# Substitutions in a minibinder against ribosomal RNA large subunit methyltransferase E

A tyrosine projects from a helix of ribosomal RNA large subunit methyltransferase E, amid a few hydrophobic side chains and many charged ones. This patch is the site for a helical minibinder of 85 residues. All structures and outcomes here are computed, and none has been measured.

Target sequence: MDFRKIVLSSRWIHKRRRDQFYKLAKEKGYRSRASFKLLQTNRSYRFIKHGQNVVDLGAAPGGWLQIARETVGESGFILGVDKQEIKPLSWRNVVTVVADIEDPNLSNLIMEKMPGRVDVVLSDASPNLTGSWDIDHARQVYLADKSLEIAKRILRRGGAFFVKAFHGPDLRDFRSNLGRSFETVRIVKPPASRSDSSEIYFLGLNYIGERHLVPSPEEQPERSVSEEDTAIRS

Starting binder: DDDDDDDDDDDLVRRFESIARSIRSSDTDDIFQLRSELRYLRALQRALRRANNSSGNPRVEQALREARSLIKSLEKKLRRLRRRQ

Here is the predicted structure of the unmutated complex.
Amino acid sequence: MDFRKIVLSSRWIHKRRRDQFYKLAKEKGYRSRASFKLLQTNRSYRFIKHGQNVVDLGAAPGGWLQIARETVGESGFILGVDKQEIKPLSWRNVVTVVADIEDPNLSNLIMEKMPGRVDVVLSDASPNLTGSWDIDHARQVYLADKSLEIAKRILRRGGAFFVKAFHGPDLRDFRSNLGRSFETVRIVKPPASRSDSSEIYFLGLNYIGERHLVPSPEEQPERSVSEEDTAIRS
Amino acid sequence: DDDDDDDDDDDLVRRFESIARSIRSSDTDDIFQLRSELRYLRALQRALRRANNSSGNPRVEQALREARSLIKSLEKKLRRLRRRQ
């Protein structure tokens, strides 16, 4: 198979698809073609519903805020979070804050701003690229993990989490971590995503809380190391 | 003329300092988060080592030493937590 032929074909298909979604975003007044990634996924899985409370991590420029608002309507509430300021949206139930998902206080700030329990956490956060794939991939997974950490703190039981990730060797742990917290985990490649990119999304459905296994002392193997050592150290 | 190398070095150090602050403030026992932190720190350590070989920048050298220490600390913590689970 001719490598150059494959590359050219993939670039042509990718460019054409991208151009279509840019045009459609302009026609509908969406701030980004990324809006269609969320729209398309919610059409399939209906994880965002009317009246819900939604948090969007990495929200700039606001394309996902627009889709979330269309979906939850006037009775819902949407909080957008990004390190960059987001141009205001006209709806009273869409609020934005400037904050970093690496900030350990972010979960508390979110809970202060939200009118109730959070039903859905979205994350489309991307790192500023260095050009070093090794660093950029590891950072992308790290940011996805930070988003999950926030989601675990703020999501109600039964809530949903939708997060950008990139294919690579580090995703196995992230997928396993999601499986400990959500009843169902889906891997999603939205049609609006470039087919030749490593970008994928994880969708966690029905948040069940975080499971931590704590070994029972009675189930641990008995050793000649005495129980006196355990009792004394208490 | 050397400004481009200094800017890259400063960016790399700043990225290390950011994750180091996050790790110290979070003090997590989540094995998956610790693994993710370790992978990113190891990637940064490799980049810091490469930069140190090229420029001799004292800030890069210091960050490299701190990264090694932090990686060892997290590896030790991860080993303890995995024995509990």

The tyrosine is target Y142, and the binder meets it with helices 1 and 2. Below, residues numbered above 100 belong to the target, and those up to 85 belong to the binder.

## 1. I19V and R39E

Binder I19, in helix 1, rests on target Y142, while R39, in helix 2, forms salt bridges with target D170 and D173. The substitutions are predicted to be severely damaging, and no reliable pose emerges. A carboxylate facing two aspartates is a likely cause, though the smaller valine may contribute.

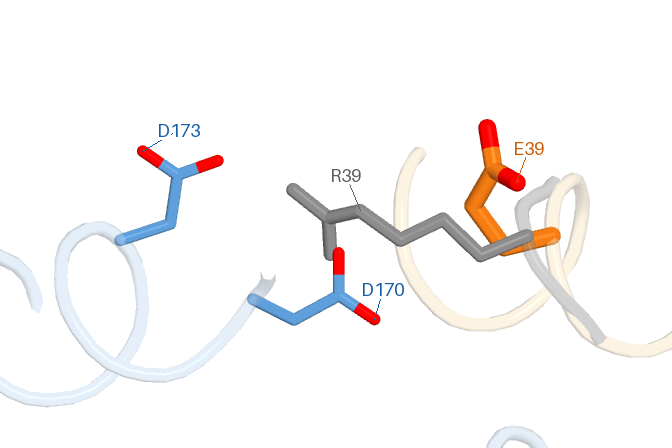
R39E beside target D170 and D173, with the old side chain gray, the new one orange and target residues blue. Dashes in these pictures mark polar contacts in a single prediction; the text counts only contacts that most of the models share.

## 2. F32G, Q33T and R83A

In helix 2, F32 lies against target D173, S176, N177 and R180, and Q33 grazes D145, K146 and E149. R83, in helix 3, has no steady contact. The variant scores below the starting design. G32 and T33 only brush the target, and binder S22 loses its hydrogen bond to K146. Removing the ring without replacing its packing probably explains the drop.

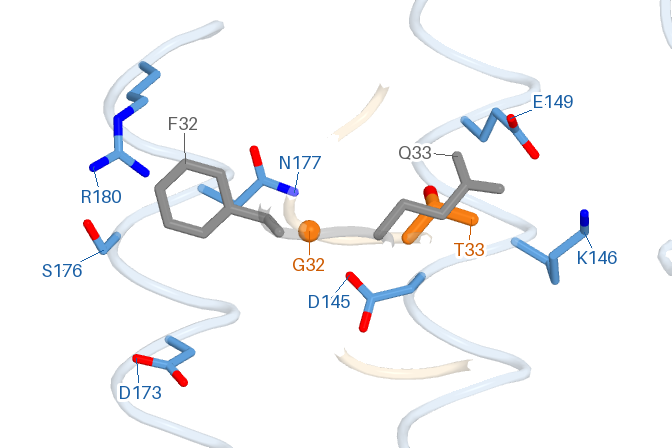
F32G and Q33T with target D145, K146, E149, D173, S176, N177 and R180.

## 3. D30Q and Q85R

Loop residue D30 forms a salt bridge with target K152 but sits near the like charge of E210, and terminal Q85 grazes L213. The pair is predicted to be neutral and is not kept. Q30 hydrogen-bonds to K152, R85 finds no partner, and F32 slips off S176. Losing an attraction and a repulsion together may even out.

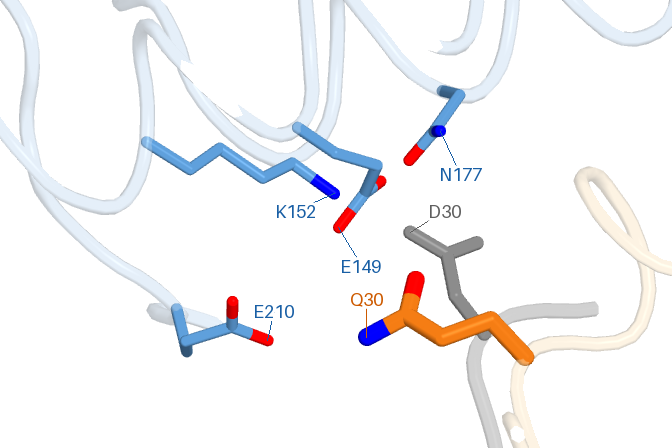
D30Q with target E149, K152, N177 and E210.

## 4. S22P and R46Y

S22, in helix 1, hydrogen-bonds to target Y142 and K146, and R46, in helix 2, pairs with D134. This variant scores far below the starting design and cannot be placed with confidence. Proline lacks the hydroxyl and tends to break helices, while tyrosine cannot form the salt bridge, so either could be responsible.

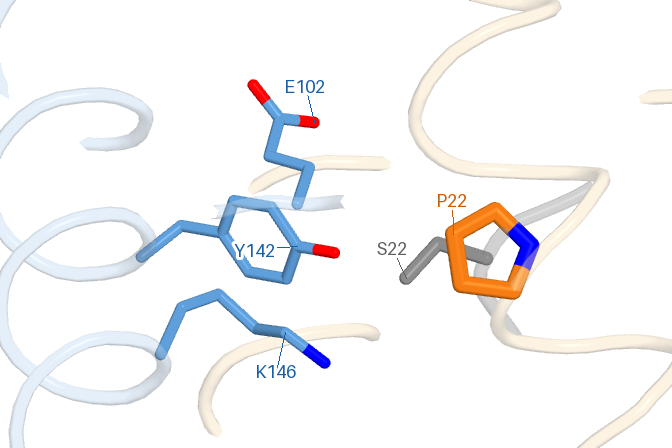
S22P with target E102, Y142 and K146.

## 5. F32G and S73E

The F32 ring covers target D173, S176, N177 and R180, whereas S73, in helix 3, makes no lasting contact. The substitutions are predicted to be deleterious. G32 scarcely reaches D173, and binder Y40 loses its hydrogen bond to R139. As in variant 2, uncompensated loss of packing is the likely cost.

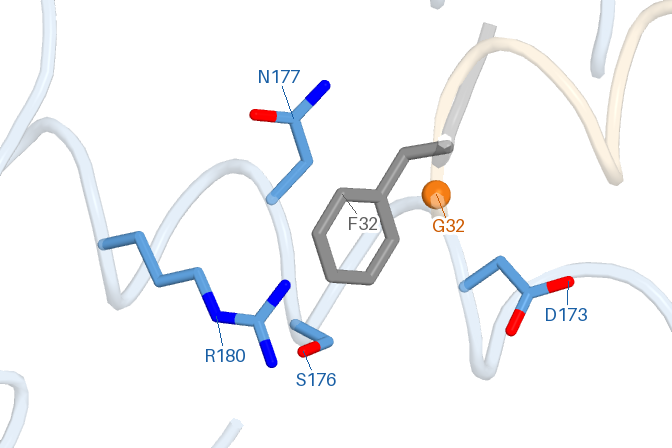
F32G with target D173, S176, N177 and R180.

## 6. E37Y and A47M

On helix 2, E37 leans on target Y142 and A47 on I135. Enlarging both is predicted to be highly damaging, leaving no dependable pose. There may be too little room for bulk at one or both positions.

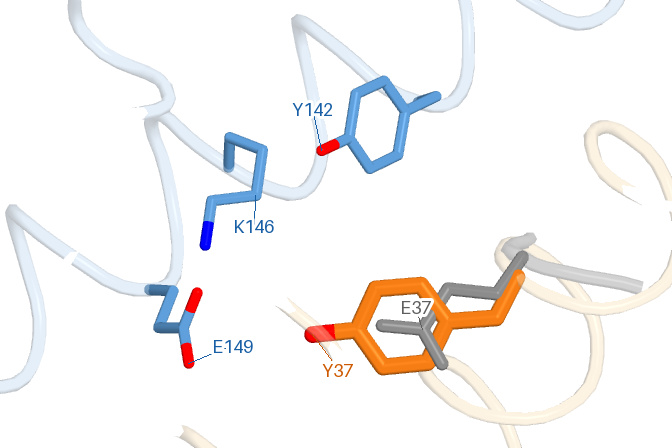
E37Y with target Y142, K146 and E149.

## 7. D30N and Q33T

D30 lies near target K152 and E210, and Q33 lightly touches D145, K146 and E149. The variant scores above the starting design and becomes the running best. T33 now packs against D145 and hydrogen-bonds to it, while N30 gives up both the salt bridge and the repulsion. Elsewhere, S36 loosens from D145 and R39 loses its bridge to D173. The short hydroxyl side chain seems to suit D145, but it made no such bond in variant 2, so its value probably depends on its neighbors.

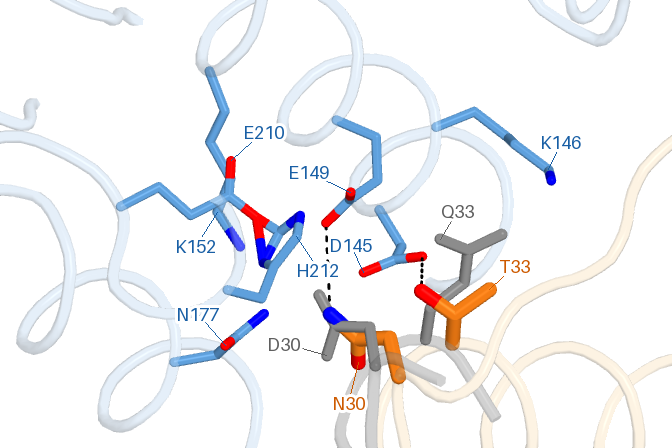
D30N and Q33T with target D145, K146, E149, K152, N177, E210 and H212.

## 8. F32Y and R46Y

In the running best, F32 contacts target D145, D173, F174 and N177, and R46 bridges to D134. The two tyrosines are predicted to be deleterious. The pose shifts, Y32 trades D145 and F174 for S176 and R180, and both Y46 and A43 lose their hold on D134. A restored R39 bridge to D173 and new packing of Q85 on P215 apparently do not compensate.

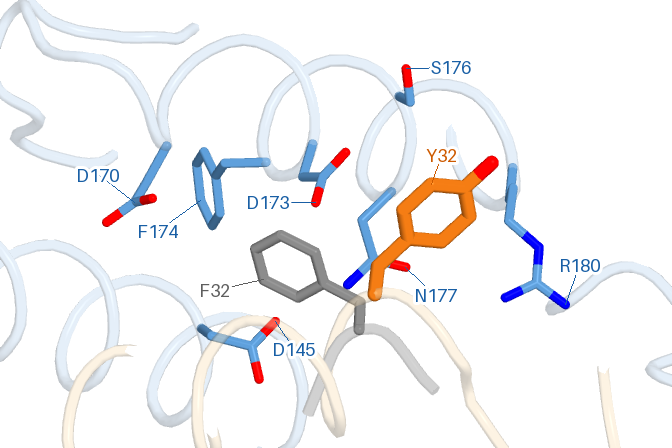
F32Y with target D145, D170, D173, F174, S176, N177 and R180.

## 9. F32W, S36D and R39Q

F32 sits against target F174 and nearby residues, S36 skims V141, Y142 and D145, and R39 pairs with D170. The variant scores far below the running best, with no credible pose. Adding an acid and removing a base plausibly disfavors this acidic surface, and tryptophan may also crowd it.

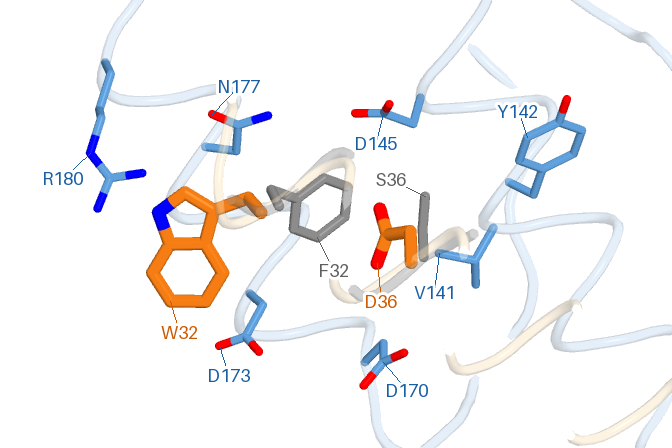
F32W and S36D, laid onto the earlier design's pose, with target V141, Y142, D145, D170, D173, N177 and R180.

## 10. T33N, R39A and Y40H

T33 hydrogen-bonds to target D145, and R39 bridges to D170. Y40 lies across A138, R139 and Y142, with a hydrogen bond to R139. Replacing all three is predicted to be strongly deleterious, and the binder has no convincing placement. Three contacts along helix 2 are disturbed at once, so the loss cannot be assigned to any one.

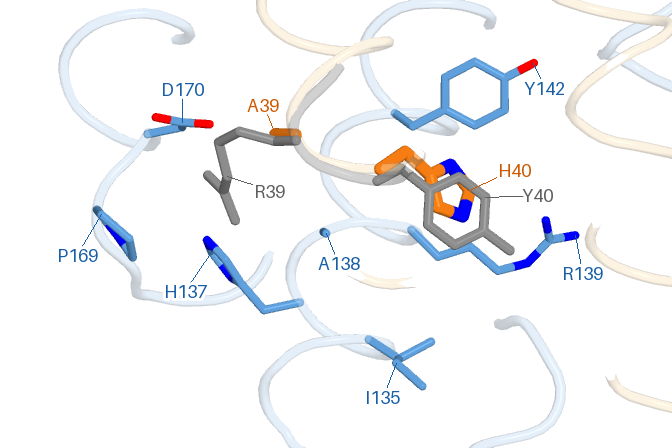
Y40H and R39A, laid onto the earlier design's pose, with target residues including A138, R139, Y142 and D170.

## 11. F32G and S36I

F32 packs against target D145, D173, F174 and N177, while S36, one turn along, only skims V141, Y142 and D145. The pair is predicted to be beneficial and is carried forward. In a shifted pose, I36 nestles among V141, Y142, D145, D173 and F174. T33 gains a hydrogen bond to N177, R35 packs against D173 and R39 regains its bridge there, although A43 leaves D134.

Isoleucine appears to take over much of the ring's packing, and glycine may make room for the shift. This would explain why F32G fares differently in variants 2 and 5, which retain serine at 36.

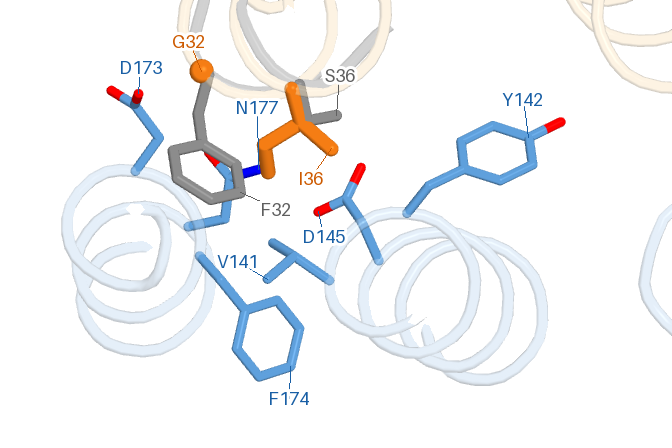
S36I and F32G, with the old binder laid onto the new pose, among target V141, Y142, D145, D173, F174 and N177.

## 12. D1G and D11Q

Terminal D1 has no steady contact, and D11, in helix 1, grazes target T130. The substitutions are predicted to be tolerated, without gain, and are not kept. Q11 still only grazes T130, and new packing of binder R15 on R139 seems to matter little.

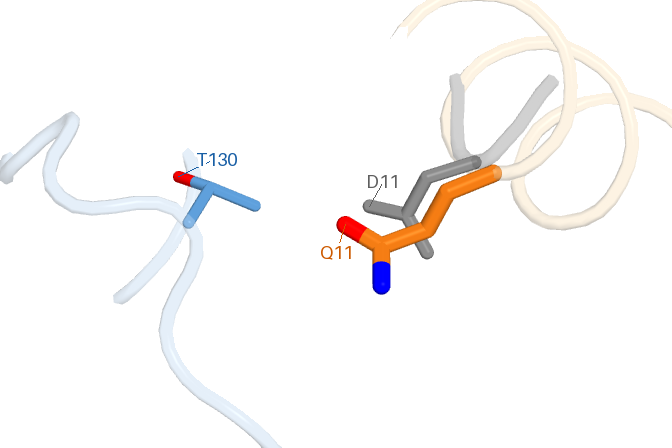
D11Q with target T130.

## 13. R39E and R82A

R39 bridges to target D170 and D173, while R82, in helix 3, lies outside the interface. The variant scores below the running best. E39 loses both bridges and puts a negative charge near D170. Since A82 also has no steady contact, the charge reversal is the probable cause.

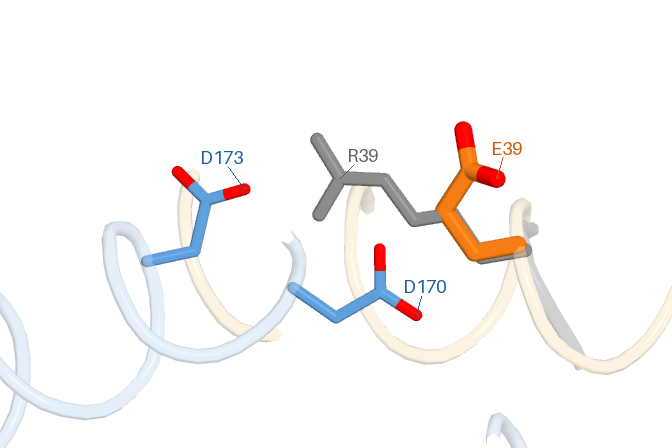
R39E with target D170 and D173.

## 14. R35L, R39L and R84Q

R35 forms a salt bridge with target D173, and R39 with both D170 and D173. R84, in helix 3, has no regular partner. The combination is predicted to be damaging. L35 still packs against D173, L39 meets A138 and D170, and A43 returns to D134, but the bridges are gone. Packing alone seems a poor replacement for complementary charge here.

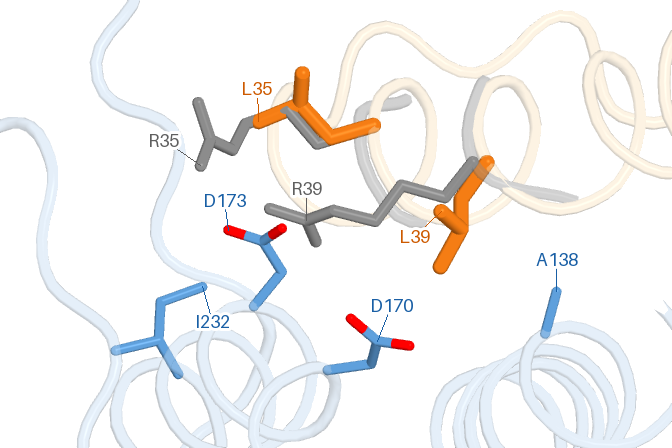
R39L and R35L with target A138, D170, D173 and I232.

## 15. D2P and S54K

Neither D2, near the N-terminus, nor S54, in helix 2, steadily touches the target. The variant scores about level with the running best and is set aside. The new residues make no lasting contact either, which fits the result.

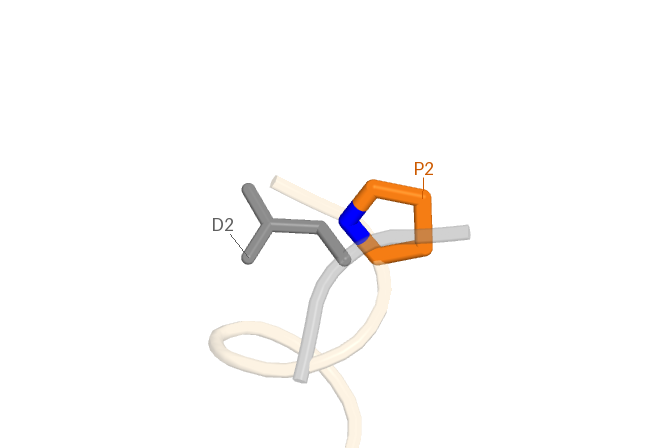
D2P, with no target residue close enough to be drawn.

## 16. R15L, I19A and R65A

R15, in helix 1, hydrogen-bonds to the backbone of target N128 but lies near the positive R139. I19 rests on Y142, and R65, in helix 3, is off the interface. The substitutions are predicted to be advantageous and join the running best.

L15 packs against R139, and A19 only brushes E102 and Y142. Binder S22 now contacts E102 and hydrogen-bonds to its backbone, while I23 reaches Y142. Less repulsion and a smaller side chain may together let helix 1 settle against the target, though neither effect is isolated.

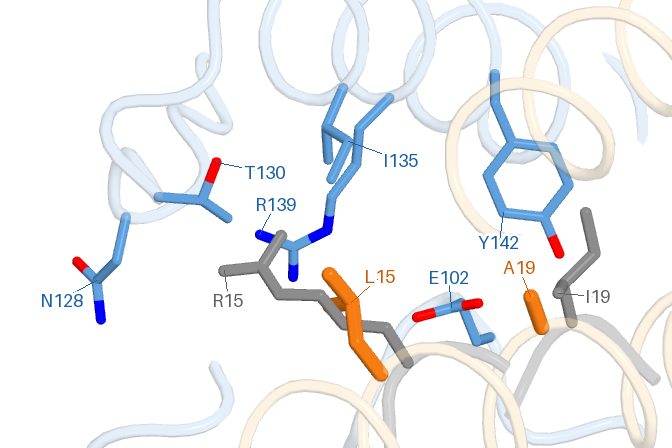
R15L and I19A with target E102, N128, T130, I135, R139 and Y142.

## 17. I36L, R39E and Y40T

I36 fills the patch around target V141 and F174, R39 pairs with D170 and D173, and Y40 covers A138, R139 and Y142. The variant scores far below the running best and yields no trustworthy pose. Charge reversal probably combines with loss of the aromatic ring, and the effect of leucine cannot be separated out.

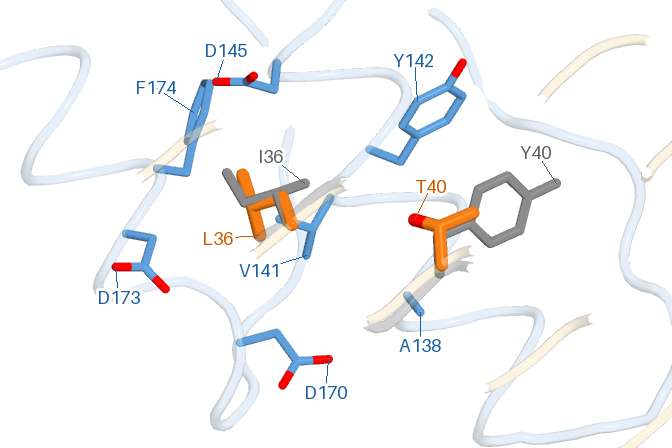
I36L and Y40T, laid onto the earlier design's pose, with target A138, V141, Y142, D145, D170, D173 and F174.

## 18. D11Q and R49Q

In the running best, neither D11 in helix 1 nor R49 in helix 2 holds a target contact. The glutamines are predicted to be neutral and are not kept. Q11 just reaches T130 and Q49 stays free, suggesting that both positions are peripheral.

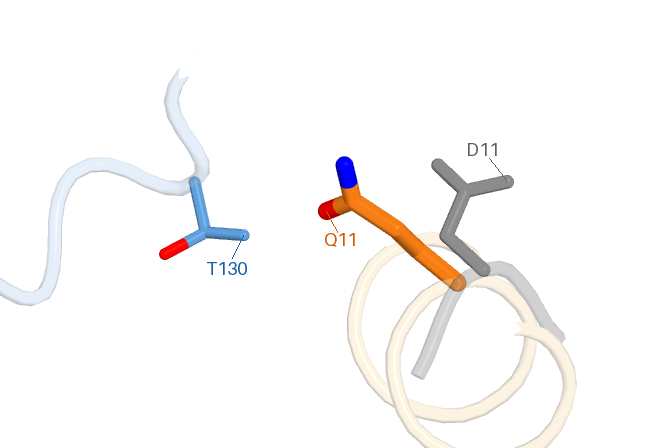
D11Q beside target T130.

## What the target wants from a binder

The best design overall is variant 16, which scores far above the start and has a confidently predicted interface. It carries R15L, I19A, D30N, F32G, Q33T, S36I and R65A.

Final binder: DDDDDDDDDDDLVRLFESAARSIRSSDTDNIGTLRIELRYLRALQRALRRANNSSGNPRVEQALAEARSLIKSLEKKLRRLRRRQ

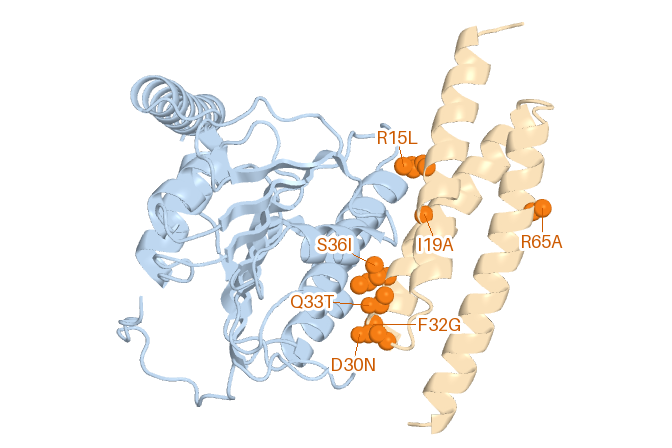
The whole final complex, with the target pale blue, the binder pale orange and side chains that differ from the start as orange spheres.

The predictions favor a helix 2 that surrounds hydrophobic packing with matched polar contacts. Isoleucine at binder position 36 fills the patch at target V141, Y142 and F174, tyrosine at 40 lies over A138, R139 and Y142, and threonine at 33 hydrogen-bonds to D145 and N177. Arginines at 35, 39 and 46 meet target D173, D170 and D134. The case is strongest for R39, since every variant replacing it scores lower, although each also carries other substitutions.

On helix 1, the predictions favor leucine at 15 beside target R139 together with alanine at 19, while S22 bonds to E102, Y142 and K146 and I23 packs against Y142. They argue against acids facing the target's aspartates, and against removing the ring at 32 unless position 36 supplies the packing. Proline at 22, tyrosine at 46 and added bulk at 37 and 47 also look unfavorable, though each appears only in combination. Variants confined to the termini and other peripheral positions make little predicted difference.